Biochemist: What is the target, and where does the binder sit?

Structural biologist: It is a NUMOD4 motif-containing HNH endonuclease from Brevibacterium, possibly just one domain. A helical minibinder lies across its strands and adjoining loops. All structures and outcomes here are computed, and none is confirmed by experiment.

Biochemist: The target sequence is: MNEEWRPVLGYEGYYEVSSLGRVRGVDRTYETRPGVIAHKKAAIINGGMTVDGYPLVWLTRNNKRVQKTVHVLICESWHGPRPVGLVACHIDDVKTNNTPSNLRWGTISENTYDKVRNGLHPMASRTHCKWGHEYTIENTYRRPNGARQCRTCRANQGTSKYKNRKKAA

The starting binder is: MTKEEKEFLKSFFKFVRKVNKIVKKLRKEPGFDPDDEMKLFNSLERSFIAGLKLFPEENWKEMEREYFKLMEELNKENEQ

Backbone model:
Amino acid sequence: MNEEWRPVLGYEGYYEVSSLGRVRGVDRTYETRPGVIAHKKAAIINGGMTVDGYPLVWLTRNNKRVQKTVHVLICESWHGPRPVGLVACHIDDVKTNNTPSNLRWGTISENTYDKVRNGLHPMASRTHCKWGHEYTIENTYRRPNGARQCRTCRANQGTSKYKNRKKAA
Amino acid sequence: MTKEEKEFLKSFFKFVRKVNKIVKKLRKEPGFDPDDEMKLFNSLERSFIAGLKLFPEENWKEMEREYFKLMEELNKENEQ
């Protein structure tokens, strides 16, 4: 497959992302100080990874350093701006497979469910909550921060912290 | 967090703050290349993550969050 490059959304003329998951600065001129023009040759940007395993880069524009995950950049460049309330999801749940055909906009629940189903999340090996309820698809709620919550335990909250959660079981 | 994890963050962040002050001064010099700054801070990110692996995974997300907070603070300081 030939590598295709598209502008990073919001950084047109400065940065591009590729269909193979690479990020580059583009050929450009820029003003180092008033009246002084310099040229910059295109170059690949070597980023890092989040602790959760998402490739990331820090991009510099207008004297600000902004952290960007690579899959979000590619999802935006191929599939358009992020819709309200959605996140970029890996279809195969391989966080380093950032080809555009492997990325889609999905809900947080869809993203979390795919990871648990494929067994790729570090916590995915846990089959039951601390109170013994099974983490089935129907019994699992994902918080925006990624943590699993048992729906049975959550439904039992409301009259006391601990003992009432056991009553519903 | 353990004492050692807190000491790691404190030491690493002190270094990053010093680097940020130097970069602020260098940005004003003729011939400064923003891509060199970008390479440096991407390298710092990789080094920070490697350092986290010295510790049990339990607190990695919290420590990473503190690092991103530091970077936001430095952006604000740089705007002056």

What do you predict for E45Y+N78D in the binder?

Structural biologist: Probably stronger engagement, so this becomes the working design. In helix 2, Y45 gives up the glutamate's hydrogen bond to target W58 but still packs against target L56 and W58, hydrophobic neighbors that plausibly suit a ring. In helix 3, D78 forms a salt bridge with target R65, which N78 only grazes. Either change could be responsible.

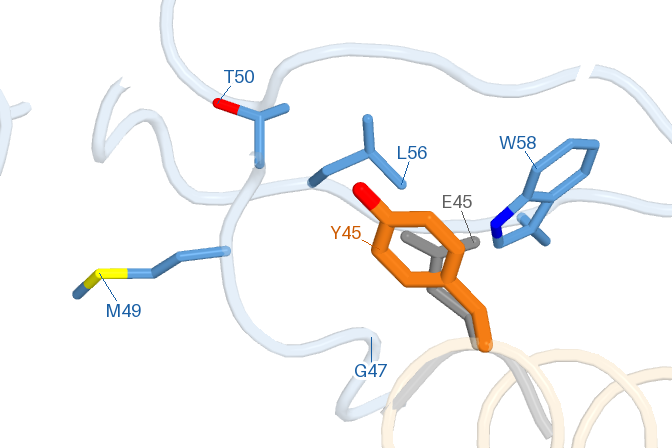
E45Y near target L56 and W58, with the old binder laid onto the new pose: old side chain gray, new one orange, target residues blue. Only one of the repeated predictions is pictured each time, with dashes for its possible hydrogen bonds; only those that persist from model to model count as bonds in the text.

Biochemist: How does D33I+K61R compare with the working design?

Structural biologist: It is predicted to bind far worse, with no reliable placement. The binder's loop residue D33 pairs with target R28 and K40, which isoleucine cannot do. Arginine keeps the charge that K61, in helix 3, offers target D52, so I suspect D33I more.

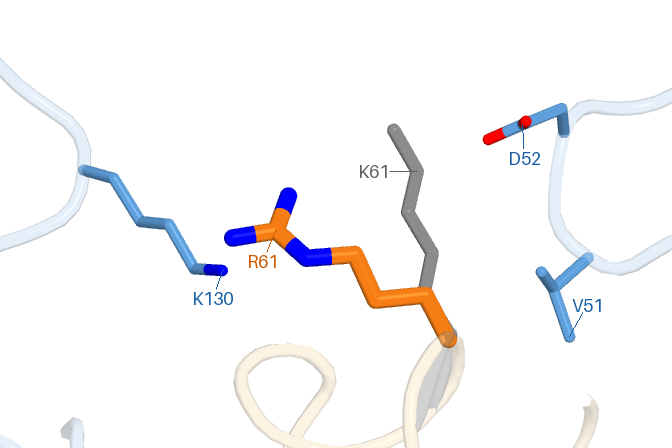
K61R near target V51 and D52, with the variant laid onto the earlier pose.

Biochemist: Is D33W+E58F better, worse or a tie?

Structural biologist: Far worse in the prediction, and its position is uncertain. Tryptophan replaces the charge facing target R28 and K40 with bulk. The binder's E58, in a loop, has no consistent target contact to lose, though phenylalanine there could still do harm.

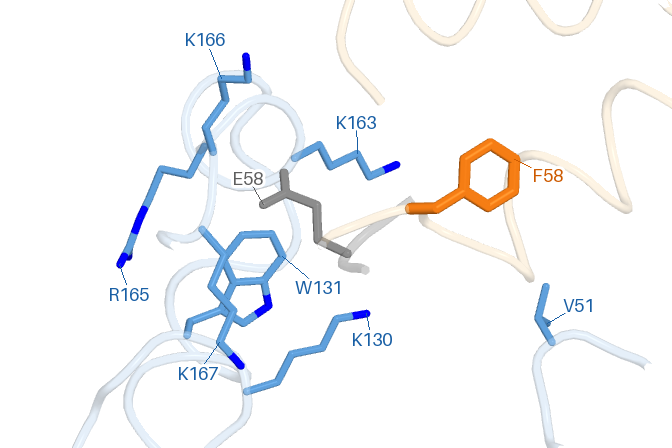
E58F near target K130, W131 and K163, with the variant laid onto the earlier pose.

Biochemist: Should we expect D33N+L52F to bind worse?

Structural biologist: Yes, worse is the prediction. Asparagine is close to aspartate in size but neutral: the salt bridges vanish, and N33 only brushes target Y30 and K40. In helix 2, F52 rests against target V51 as leucine does. That points toward the missing charge, without isolating it.

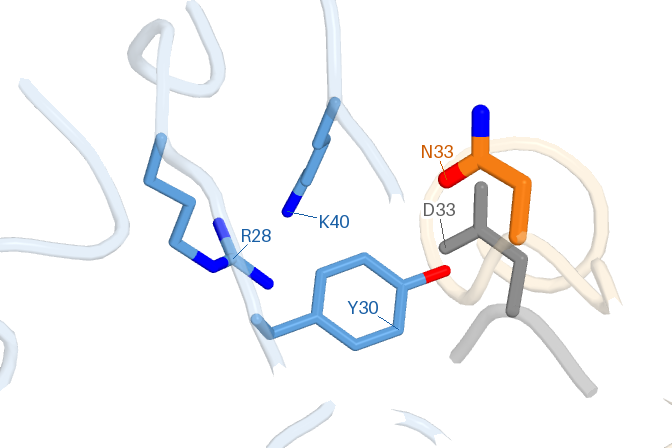
D33N beside target R28, Y30 and K40.

Biochemist: Does E37P+R46L cost us anything?

Structural biologist: Yes, a large predicted loss, with no dependable binding mode. Both changes fall in helix 2. Proline removes E37's salt bridge to target R65 and may distort the helix. R46 lies along target N46, G47 and G48 and hydrogen-bonds to the backbone of target N46, which a leucine side chain cannot do.

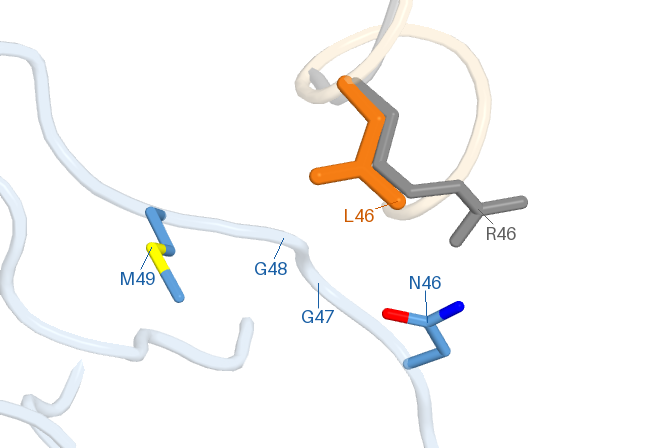
R46L near target N46, G47 and G48, with the variant laid onto the earlier pose.

Biochemist: Does D33E+Y45F impair binding?

Structural biologist: No, predicted binding stays about level. E33 keeps the salt bridge to target R28, though not to K40, and F45 still covers target L56 and W58. I infer that the acid and the ring matter more than the acid's length or the tyrosine hydroxyl. The working design stays.

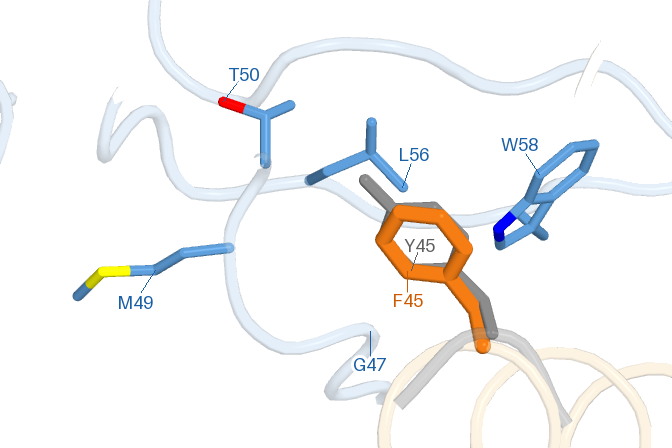
Y45F beside target L56 and W58.

Biochemist: What would D36A+E58M do to engagement?

Structural biologist: Probably weaken it greatly, and no convincing pose emerges. The binder's D36, in helix 2, makes only glancing contact with target K40, and its E58 has no stable partner. Both changes remove negative charge, but the contacts do not explain so large a drop.

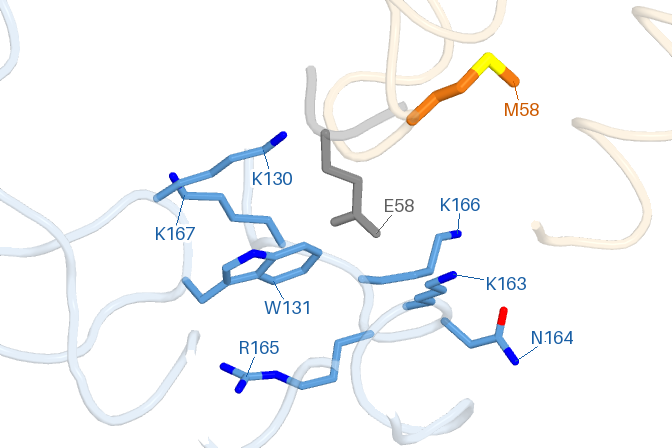
E58M near target K130, W131 and K163, with the variant laid onto the earlier pose.

Biochemist: How does the binder compare after Y67F+F68M?

Structural biologist: It is expected to bind worse. Both helix 3 positions still touch target W58, and M68 also meets target Q67, as F68 does. With the partners unchanged, I can only guess that flexible methionine fits less snugly or that the hydroxyl is missed.

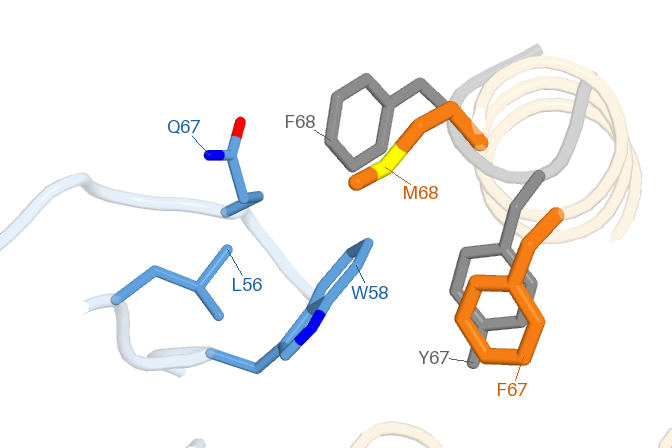
Y67F+F68M beside target L56, W58 and Q67.

Biochemist: How would you classify E58S+E79Q?

Structural biologist: A predicted tie, so we do not carry it forward. Binder S58, like the glutamate, has no lasting contact. Near the end of helix 3, Q79 trades a salt bridge with target K64 for hydrogen bonds to the backbone of target N62 and N63. Neither acid appears essential.

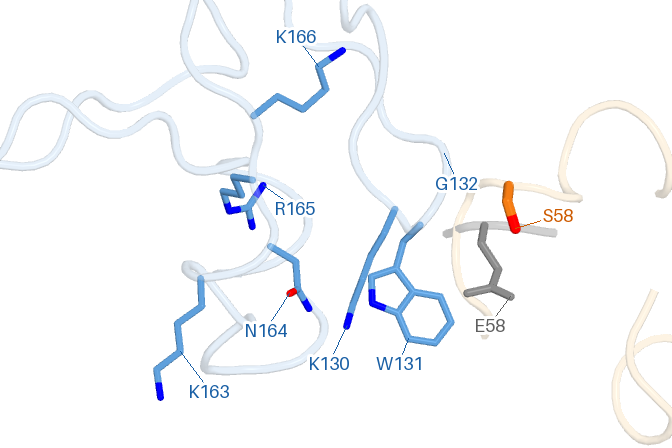
E58S near target K130, W131 and K163.

Biochemist: For deciding what to keep, should M38D+Y45E bind worse?

Structural biologist: Yes, far worse by prediction, and it cannot be placed with confidence. In helix 2, M38 nestles against target Y15, I45 and T60, while Y45 covers target L56 and W58. Replacing both with acids strips away hydrophobic surface. The starting binder docks with E45, so that residue alone seems an incomplete explanation.

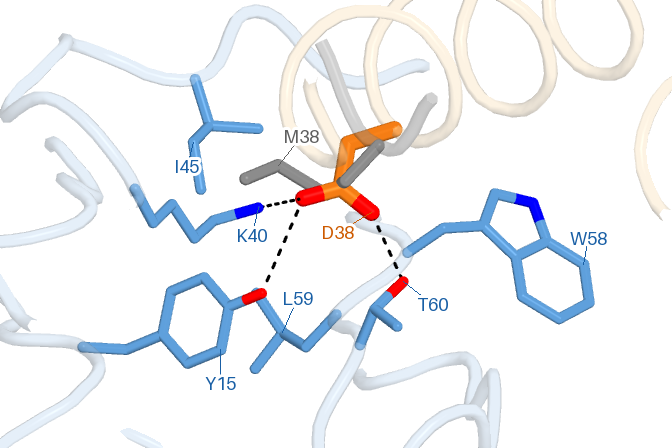
M38D near target Y15, I45 and T60.

Biochemist: Is there a price for R46T+K61Y?

Structural biologist: Yes, some predicted binding is lost. The shorter T46 hydrogen-bonds to the backbone of target G47 but loses arginine's packing along that stretch. Y61 leans on target V51 and D52 without lysine's salt bridge. The new contacts apparently do not repay the old ones.

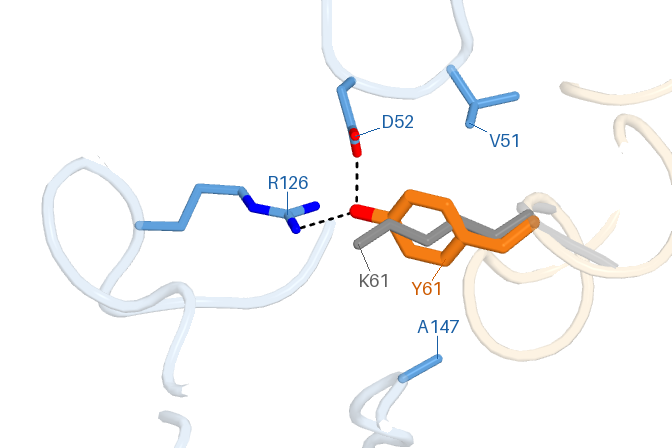
K61Y beside target V51 and D52, with the old binder laid onto the new pose.

Biochemist: Is binding impaired by F41Y+K61R?

Structural biologist: No, it is predicted to improve, and this candidate becomes the working design. In helix 2, Y41 keeps phenylalanine's packing on target R65 and adds a hydrogen bond, while binder E37 loses its salt bridge there. Binder R61 preserves the pairing with target D52. The credit cannot be divided, but arginine is tolerated here, strengthening the earlier suspicion of D33I.

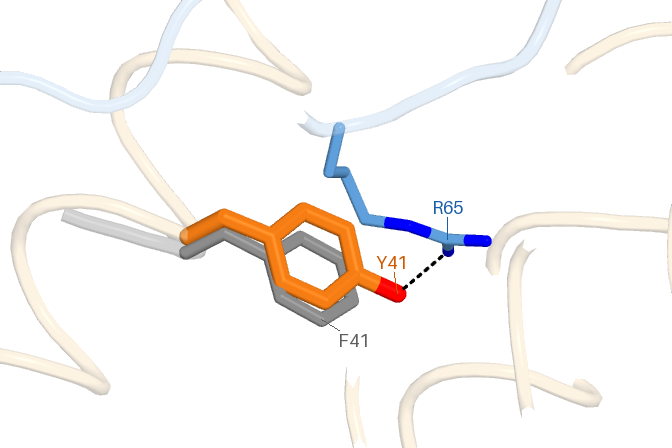
F41Y beside target R65.

Biochemist: What consequence do you expect from P30F+Y67R?

Structural biologist: Probably much weaker engagement. Binder Y67 packs against target W58, whereas arginine scarcely reaches it. In the binder's loop, F30 skims target T32 and R33, adding little over proline. Losing the aromatic packing may be to blame, as may losing proline's rigidity.

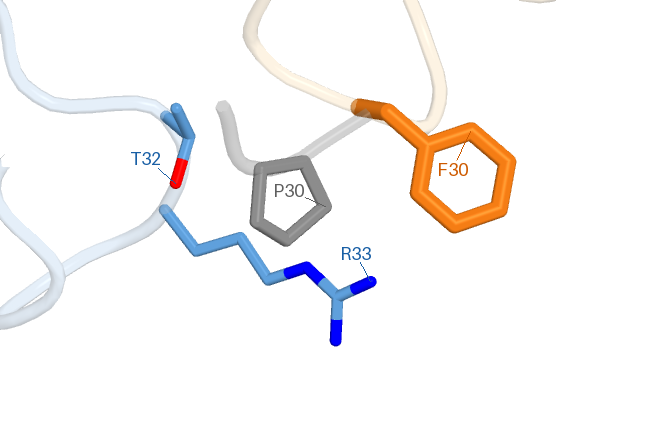
P30F near target T32 and R33, with the old binder laid onto the new pose.

Biochemist: Where does E64F+F68N stand against the working design?

Structural biologist: Far below it in predicted binding. In helix 3, F64 keeps contact with target T50 and V51 and reaches Q67, but loses glutamate's hydrogen bond to the target V51 backbone. N68 hydrogen-bonds to target Q67 yet abandons W58. A ring at 64 apparently does not make up for those losses.

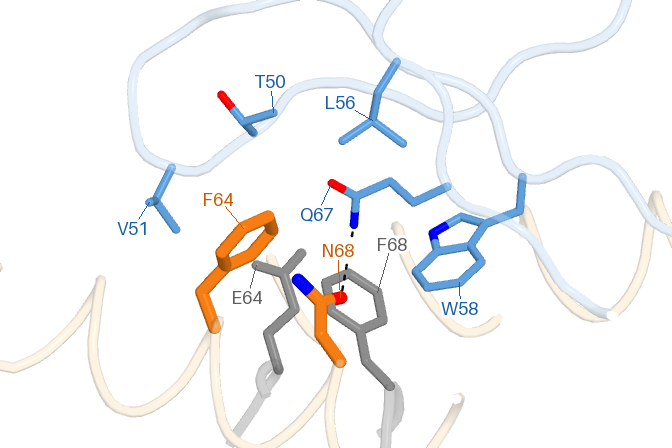
E64F+F68N beside target T50, V51, W58 and Q67.

Biochemist: Better, worse or tied for R61K+N75D?

Structural biologist: Far worse as modelled, with no trustworthy pose. Lysine at 61 pairs with target D52 in earlier designs, so I suspect N75D. In helix 3, N75 packs on target K64 and hydrogen-bonds to target R65, including its backbone. Aspartate lacks the amide's donor group, which may matter more than complementary charge.

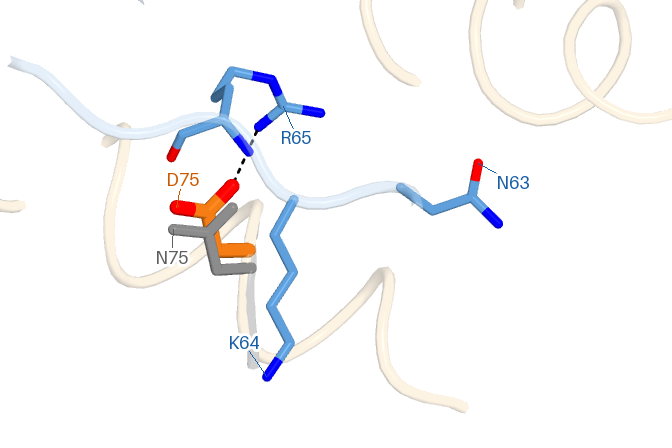
N75D near target N63, K64 and R65.

Biochemist: Should M38D+R65K bind worse than the working design?

Structural biologist: No, it should bind better by prediction, and we keep it. D38 gives up methionine's packing on target I45, stays against target Y15, and hydrogen-bonds to target Y15 and T60, whose hydroxyls suit a carboxylate. Binder N42 also gains a hydrogen bond to the target G47 backbone. The binder's own position 65, in helix 3, has no regular contact as arginine or lysine. D38 is thus the likelier contributor, though it is not isolated. Its earlier failure comes alongside Y45E and in a different background, so context seems to matter.

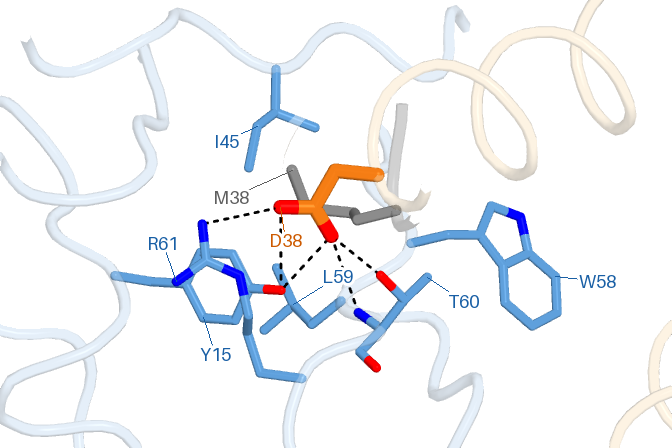
M38D beside target Y15, I45 and T60.

Biochemist: Which design is best overall?

Structural biologist: That one, carrying M38D+F41Y+E45Y+K61R+R65K+N78D. It is predicted to bind far better than the starting binder, with a confidently modelled interface.

Its sequence is: MTKEEKEFLKSFFKFVRKVNKIVKKLRKEPGFDPDDEDKLYNSLYRSFIAGLKLFPEENWREMEKEYFKLMEELNKEDEQ

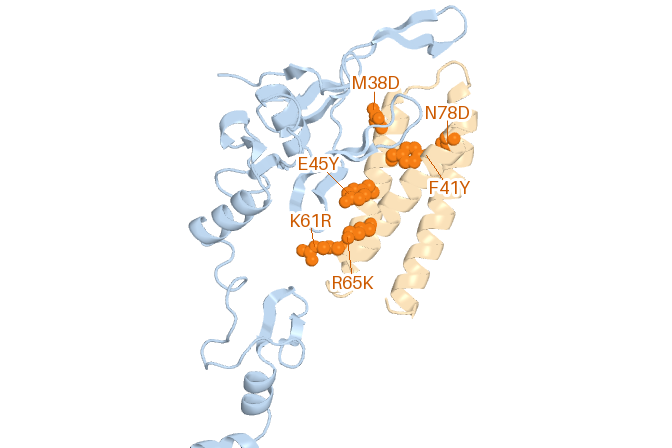
The final complex, with the target pale blue, the binder pale orange and side chains that differ from the start as orange spheres.

Biochemist: What does this target want from a binder?

Structural biologist: The predictions favor aromatic side chains at binder positions 45, 67 and 68 around target W58, with tyrosine or phenylalanine serving at 45. Around that core they favor an acid at 33 for target R28 and K40, a base at 61 for target D52, and Y41, N75 and D78 around target R65. Binder R46 and E64 supply hydrogen bonds to the target backbone, and D38 suits target Y15 and T60, at least with Y45 present.

They disfavor neutral residues at 33, proline in helix 2, polar replacements for the rings on target W58, aspartate at 75 and, without a clear reason, hydrophobic residues at 58. Since every candidate combines changes, these preferences remain inferences.